Designing a minibinder for an archaeal cofactor biosynthesis protein

How can a small protein grip a surface that mixes oily and polar chemistry? This site, on an archaeal dinitrogenase iron-molybdenum cofactor biosynthesis protein, sets alanines, valines and isoleucines among amides and acidic groups. A binder must cover nonpolar surface while compensating polar groups for any water it displaces.

The target sequence: MRIAASTTKGGLDDVVTDIFGRAPCFTIVDVKDGKVGSFEVVKNESAAASGGAGIAASQLMVDRDVDAVLTGKLGPNAYNVLNAAGIKVYMAAGIKVSEAVEKLLRGELEEITAPSGGKGGGMGRGMGRGMGRGMGRGRF

The starting 70-residue minibinder: SKELLRKLREALDKGDPDIYIYFIALRKPEKDDDSESFNRLYERVKARKTKSFTEEELEELKKFVDEELQ

Folding the sequences together gives this model.
């Protein structure tokens, strides 16, 4: 199982950031048989981009064969890519990476099933479809 | 997955801006069914860093999707 955490400096002792697309780096952790094996720190080349950072960060997760993302808030485009790719996303902002991984393995983190905040789109209010998540995305 | 391929097919038929979202989500091909032509297309589109396809690339993608669904 490969788990990516959005981080500032990287490493298991770093703290999960409250944003996904513009996080300075990602700490990617390999978990086997309930144990943390190895990790790598991957620089987010698109963190300073004028646009498309969320999609680029999500593409990085897909390219690195990530199964789960530990982060804070993310925009609709980032979520849509991750959801279409079958990558689950969990709220872990402010938690140390090592602790967040342990909480994930114990089922103690809340899954993010809809994009948060950001520019409008996902705010579809009482429209009956855009309410979040997998409306018209990957699985559905 | 077949669901993702169907979503991409529908987006291609409509000229939907979501084509790019579904395209990059497909990057994780089946390990024993890896298509070299799809991987070349993927890397070519990715290298441009734009969220666009040429007409020729759209035709290539449509052919790939149709073959995978049949």
């Amino acid at each position: 199982m490969r788990i990516a955490a959005s981080t500032t400096k990287g490493g298991l002792d770093d703290v999960v950031t409250d944003i996904f697309g513009r996080a300075p780096c990602f700490t990617i952790v390999d978990v086997k048989d309930g144990k943390v094996g190895s990790f790598e720190v991957v620089k987010n080349e698109s963190a300073a981009a004028s646009g498309g950072a969320g999609i680029a960060a999500s593409q990085l997760m897909v390219d690195r064969d990530v199964d789960a993302v530990l982060t804070g808030k993310l925009g609709p485009n980032a979520y849509n890519v991750l959801n279409a790719a079958g990558i689950k996303v969990y709220m872990a902002a402010g938690i140390k990476v090592s602790e967040a991984v342990e909480k994930l393995l114990r089922g103690e983190l809340e899954e993010i099933t809809a994009p948060s905040g950001g520019k409008g789109g996902g705010m579809g209010r009482g429209m009956g479809r855009g309410m979040g998540r997998g409306m018209g995305r990957g699985r559905f | 997955s077949k669901e993702l391929l169907r979503k991409l097919r529908e987006a291609l038929d409509k000229g939907d801006p979501d084509i790019y979202i579904y395209f990059i989500a497909l990057r994780k091909p089946e390990k024993d069914d890896d298509s070299e032509s799809f991987n070349r297309l993927y890397e070519r589109v990715k290298a441009r860093k734009t969220k666009s396809f040429t007409e020729e690339e759209l035709e290539e993608l449509k052919k790939f999707v149709d073959e995978e669904l049949q």

The structures and binding outcomes described here are all computed predictions, not measurements. Initially, the binder's second helix lays Tyr20, Ile21, Ile24, Ala25 and Arg27 against the target, joined by Tyr42 and Lys46 from the third helix and Lys51 from a loop. Each variant is compared with the parent, the best design up to that point. Substitutions are always in the binder.

1. What does L4R do in the first helix, where Leu4 only grazes target Ala84? The calculation disfavors it, and the starting design remains the parent. No reliable binding arrangement emerges, and so faint an original contact does not explain the loss.

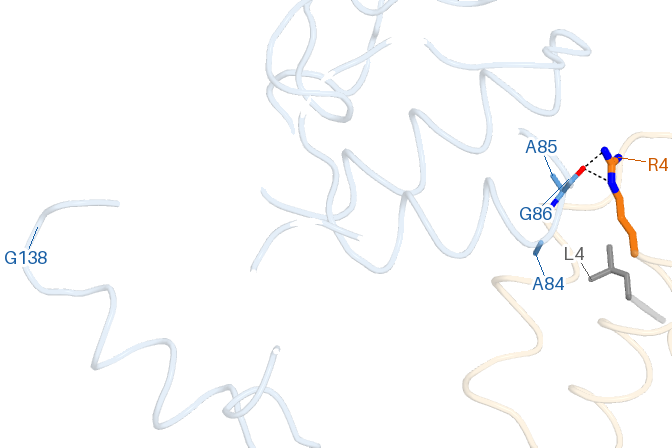
L4R is shown with target Ala84 and Ala85, with the old side chain gray, the new one orange and target residues blue. Each close-up shows one of several predicted models, with close polar atoms joined by dashes; a bond that most other predictions lack is treated as absent in the text.

2. Binder Ala25 rests against target Ala84 and Ala85, so how does A25Y fare? It is strongly disfavored, and the parent stays. The variant cannot be placed with confidence. A methyl group lets helices approach closely, and an aromatic ring probably demands more room than this spot offers.

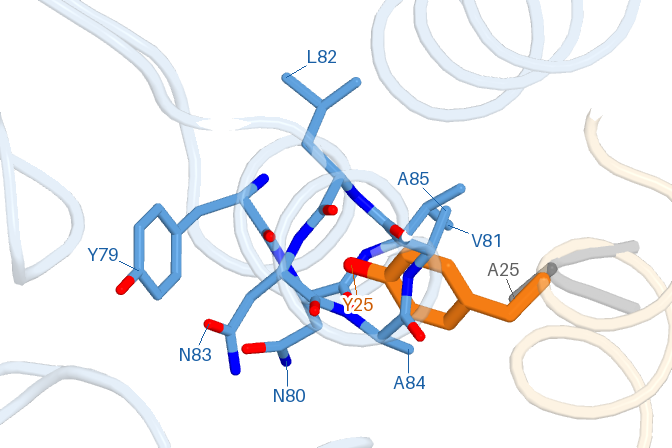
A25Y is overlaid on the parent's pose, near target Val81, Ala84 and Ala85.

3. What follows from K7Y+Y22E, given that first-helix Lys7 has no lasting target contact and second-helix Tyr22 just brushes target Ala84 and Gly136? The pair is heavily disfavored and dropped. Its placement is uncertain. Glutamate may suit the nonpolar edge poorly, but neither substitution is tested alone.

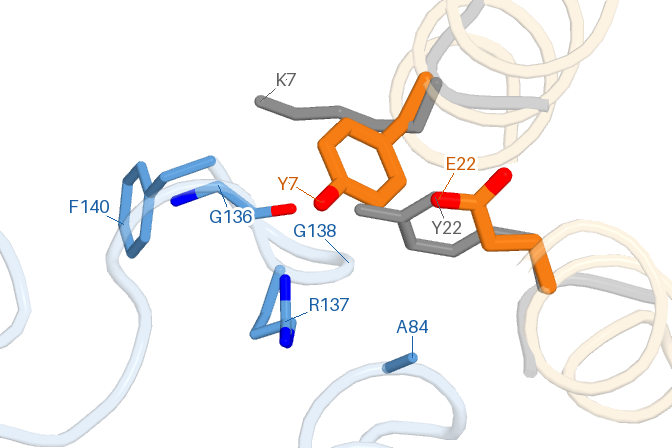
K7Y+Y22E is overlaid on the parent's pose, near target Ala84, Gly136 and Phe140.

4. How about D18F+Y22S, which changes the same lightly touching Tyr22 along with Asp18, a second-helix residue with no steady target partner? The calculation strongly disfavors this variant too. It yields no dependable pose. Both pairs remove the Tyr22 ring, which may matter more than its sparse contacts suggest.

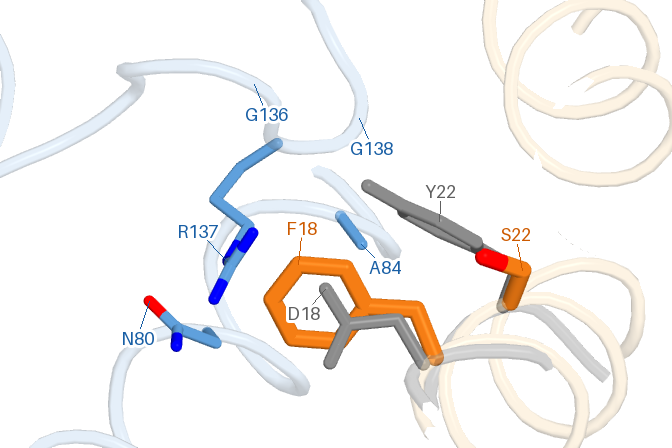
D18F+Y22S is overlaid on the parent's pose, near target Asn80 and Ala84.

5. Binder Lys46 forms a salt bridge with target Asp63, while Glu3 and Lys7 in the first helix and Lys28 in the second make no persistent contact. What does E3W+K7A+K28H+K46E bring? It is strongly disfavored and set aside. No clear pose results. Repulsion between Glu46 and target Asp63 is plausible, though the other substitutions may contribute.

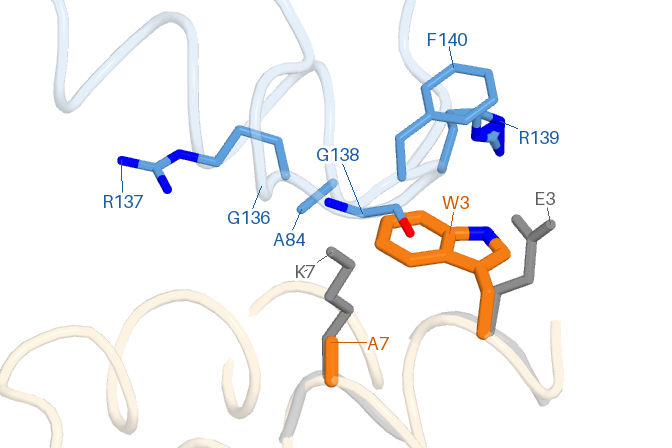
E3W and K7A are overlaid on the parent's pose, near target Ala84 and Arg137.

6. What happens with E3L+I21Y+A25I+Y42W? Binder Glu3 is unengaged, Ile21 lies against target Asn80 and Val81, Ala25 meets the target's alanine pair, and Tyr42 hydrogen-bonds to target Gln59 and Asp63. The variant is disfavored, leaving the parent in place. Its contacts are uncertain, but enlarging several interface residues together could crowd the fit.

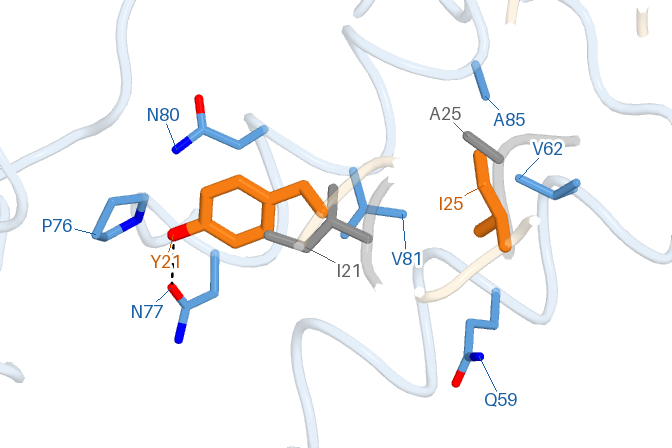
A25I and I21Y appear with target Asn80, Val81 and Ala85.

7. Where does L4Y+I21V+Y22H+R27K lead? Binder Leu4 and Tyr22 skim target Ala84, Ile21 covers target Asn80 and Val81, and Arg27 leans on target Val62. The calculation disfavors the combination by a wide margin. No trustworthy arrangement appears. Shortening Ile21 or replacing Tyr22 might cost packing, but the effects cannot be separated.

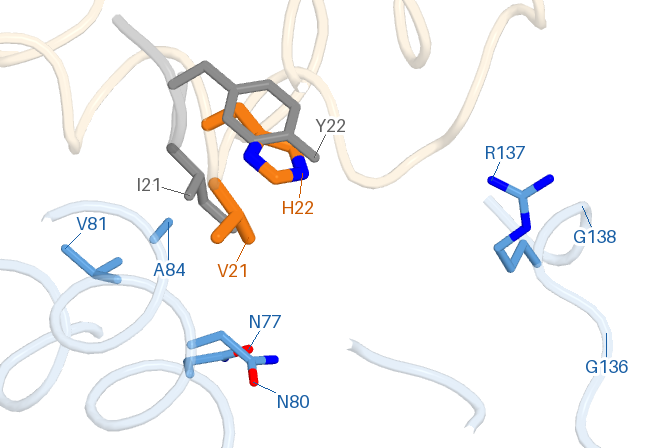
I21V and Y22H appear with target Asn80, Val81 and Ala84.

8. Still on the starting design, what comes of L4I+I21S+A25D+K46Y? It alters peripheral Leu4, the Ile21 and Ala25 that meet the target helix around Val81 and Ala84, and the Lys46 paired with target Asp63. The result is heavily disfavored and discarded. The pose is unresolved. Polar groups on a nonpolar face and removal of a salt bridge are both likely liabilities.

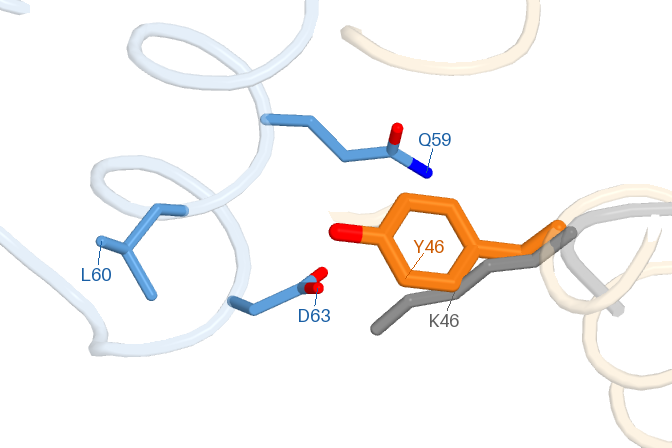
K46Y is overlaid on the parent's pose, near target Gln59 and Asp63.

9. In the binder's loop, Lys51 touches target Ile55, so what does K51H change? The calculation strongly favors it, and it becomes the parent. His51 nestles against target Gly52, Ile55 and Ala56, the binder shifts, and its Tyr42 gains packing against target Gln59. A compact ring probably covers this patch of mostly small residues better than a flexible, charged chain. Here a single substitution earns the credit.

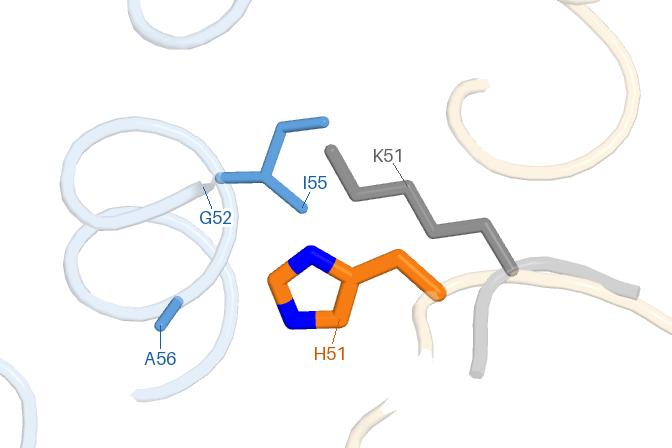
K51H appears with target Gly52, Ile55 and Ala56.

10. What does K2R+R27K+E30L+D32G do to this parent? Binder Arg27 now only grazes target Val62 and Asp63, while first-helix Lys2, second-helix Glu30 and loop residue Asp32 have no steady partners. The variant is favored, and all four substitutions carry forward. Lys27 settles against target Val62, while the other new residues remain unengaged. Unchanged Lys28 gains a salt bridge to target Asp67, a hydrogen bond to the target's Val66 backbone and packing against its Ala85. The benefit may therefore be partly indirect, with no single substitution shown to cause it.

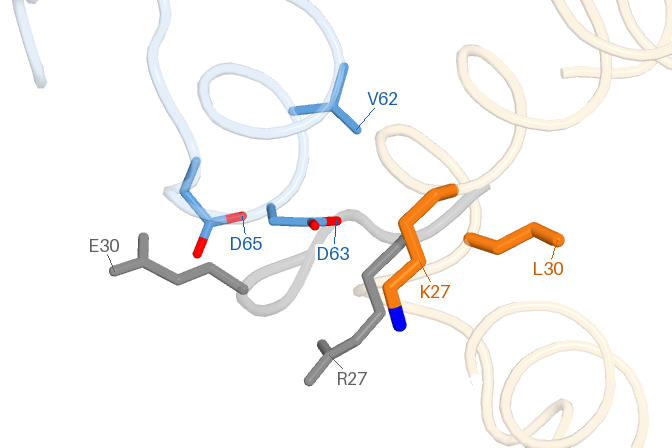
R27K and E30L appear with target Val62, Asp63 and Asp65.

11. Neither Asp18 nor Pro29 in the binder's second helix holds on to the target, so how does D18M+P29L fare? It is strongly disfavored and not retained. No reliable pose emerges, and the old contacts offer no explanation. Proline restricts the backbone, so Pro29 might help position neighboring Lys28.

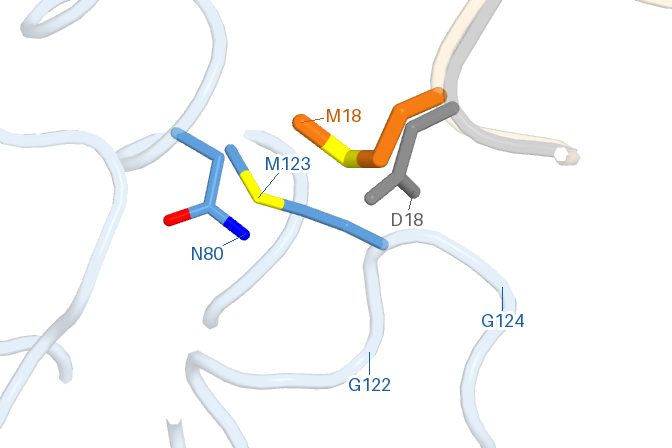
D18M is overlaid on the parent's pose, near target Asn80 and Met123.

12. What is the effect of A25S+K28I, when Ala25 meets target Ala84 and Ala85, and Lys28 engages target Val66, Asp67, Ala85 and Ile87? The calculation heavily disfavors it. In a shifted pose, Ser25 keeps the alanine contacts and hydrogen-bonds to the backbone of target Val81, while Ile28 touches target Val62 and Ala85. Losing lysine's salt bridge and hydrogen bond probably outweighs these gains, although serine may carry its own cost.

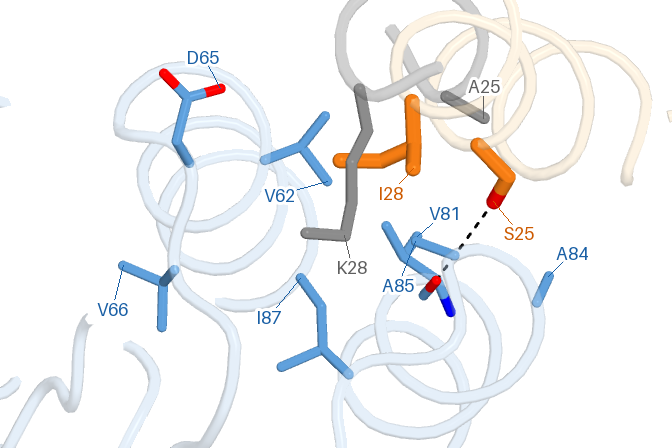
A25S+K28I appears with target Val62, Val81, Ala84 and Ala85.

13. And K7E+D18Q+A25L+K28V, which changes those same interface positions plus the unengaged Lys7 and Asp18? This variant is disfavored, so the parent stands. Glu7 and Gln18 find no partners, Leu25 keeps the alanine contacts, and Val28 reaches only target Ala85. The binder shifts, and Tyr20 gains packing against target Gln59, but Ile21 loses target Asn80 and Ile24 loses target Val81. Missing lysine interactions and a displaced helix could both contribute.

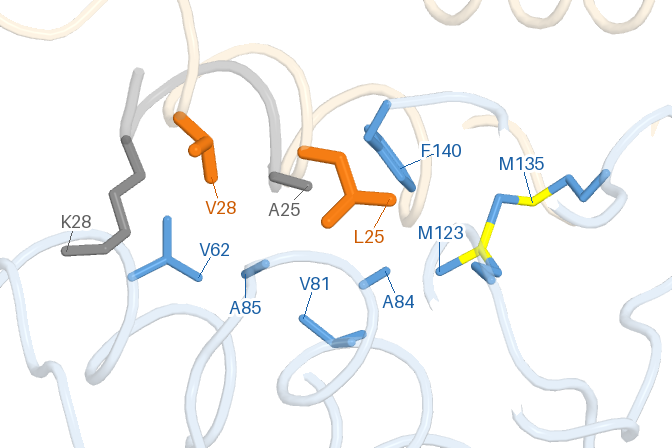
K28V and A25L appear with target Val62, Ala84 and Ala85.

14. Binder Ile24 sits among target Gln59, Val62 and Val81, Lys27 touches target Val62, Lys28 reaches target Asp67, and Lys7 is free. What does K7I+I24T+K27F+K28W produce? A strongly disfavored variant, which is dropped. Its placement is unclear. A smaller, more polar residue at the center and bulky rings in place of lysines plausibly disturb both packing and charge pairing.

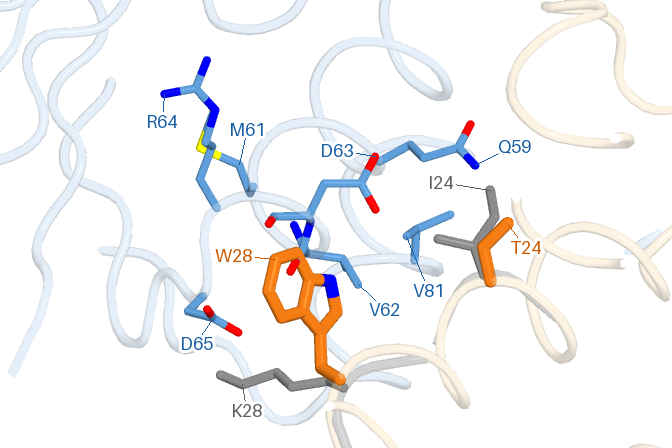
K28W and I24T are overlaid on the parent's pose, near target Gln59, Val62 and Val81.

15. What about K28Y alone, replacing the lysine that bonds to the target's Val66 backbone and Asp67? The calculation disfavors it, and Lys28 stays. Tyr28 hydrogen-bonds to both partners and packs broadly, including against target Val62, Ala85 and Ile87. The pose shifts, bringing Ile21 onto target Asn77 but breaking the salt bridge between binder Lys31 and target Asp65. Extra packing apparently cannot replace charge pairing along this acidic loop.

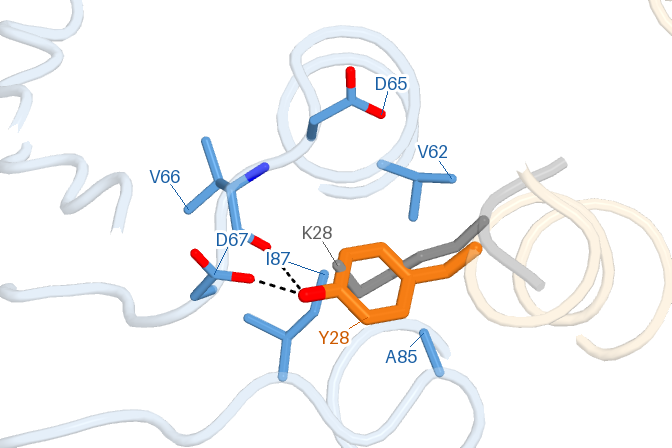
K28Y appears with target Asp65, Val66, Asp67 and Ile87.

16. How does D18M+Y20I turn out, given that Asp18 lacks a steady partner while Tyr20 rests on target Ile55 and hydrogen-bonds to target Gln59? It is favored by the calculation and becomes the parent. Met18 lies against target Asn80, whereas Ile20 makes no lasting contact. Binder Ile21, Tyr22 and His51 gain packing against target Asn77, Ala84 and Ala56, respectively. Better seating may repay the lost tyrosine contacts. D18M also appears in variant 11, so its companion substitution evidently matters.

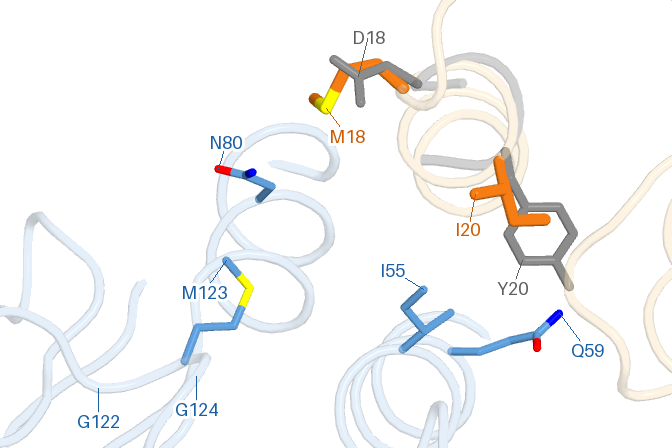
D18M+Y20I appears with target Ile55, Gln59 and Asn80.

The best design overall is variant 16, carrying K2R+D18M+Y20I+R27K+E30L+D32G+K51H. The calculation strongly favors it over the start and predicts its interface with confidence.

Its sequence: SRELLRKLREALDKGDPMIIIYFIALKKPLKGDDSESFNRLYERVKARKTHSFTEEELEELKKFVDEELQ

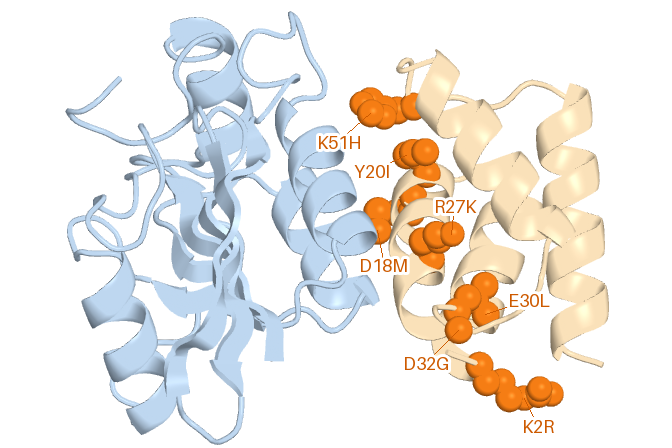
The final complex shows the target in pale blue and the binder in pale orange, with side chains that differ from the start as orange spheres.

What does this target want from a binder? The predictions favor a largely nonpolar face on the second helix, with Met18 and Ile21 near target Asn80, Ile24 between target Val62 and Val81, Tyr22 beside target Ala84, and small Ala25 against the alanine pair. They favor positive charge facing the acids, with Lys28 at target Asp67 and Lys46 at target Asp63. Lys27 adds packing against target Val62, Tyr42 hydrogen-bonds to target Gln59 and Asp63, and a compact ring at position 51 covers target Ile55 and Ala56.

Single substitutions give the clearest predicted lessons: choose histidine over lysine at binder position 51, and avoid tyrosine at 25 or 28 and arginine at 4. Combined substitutions argue more tentatively against making positions 21, 24 and 25 polar, or replacing Tyr22, Pro29 or Lys46.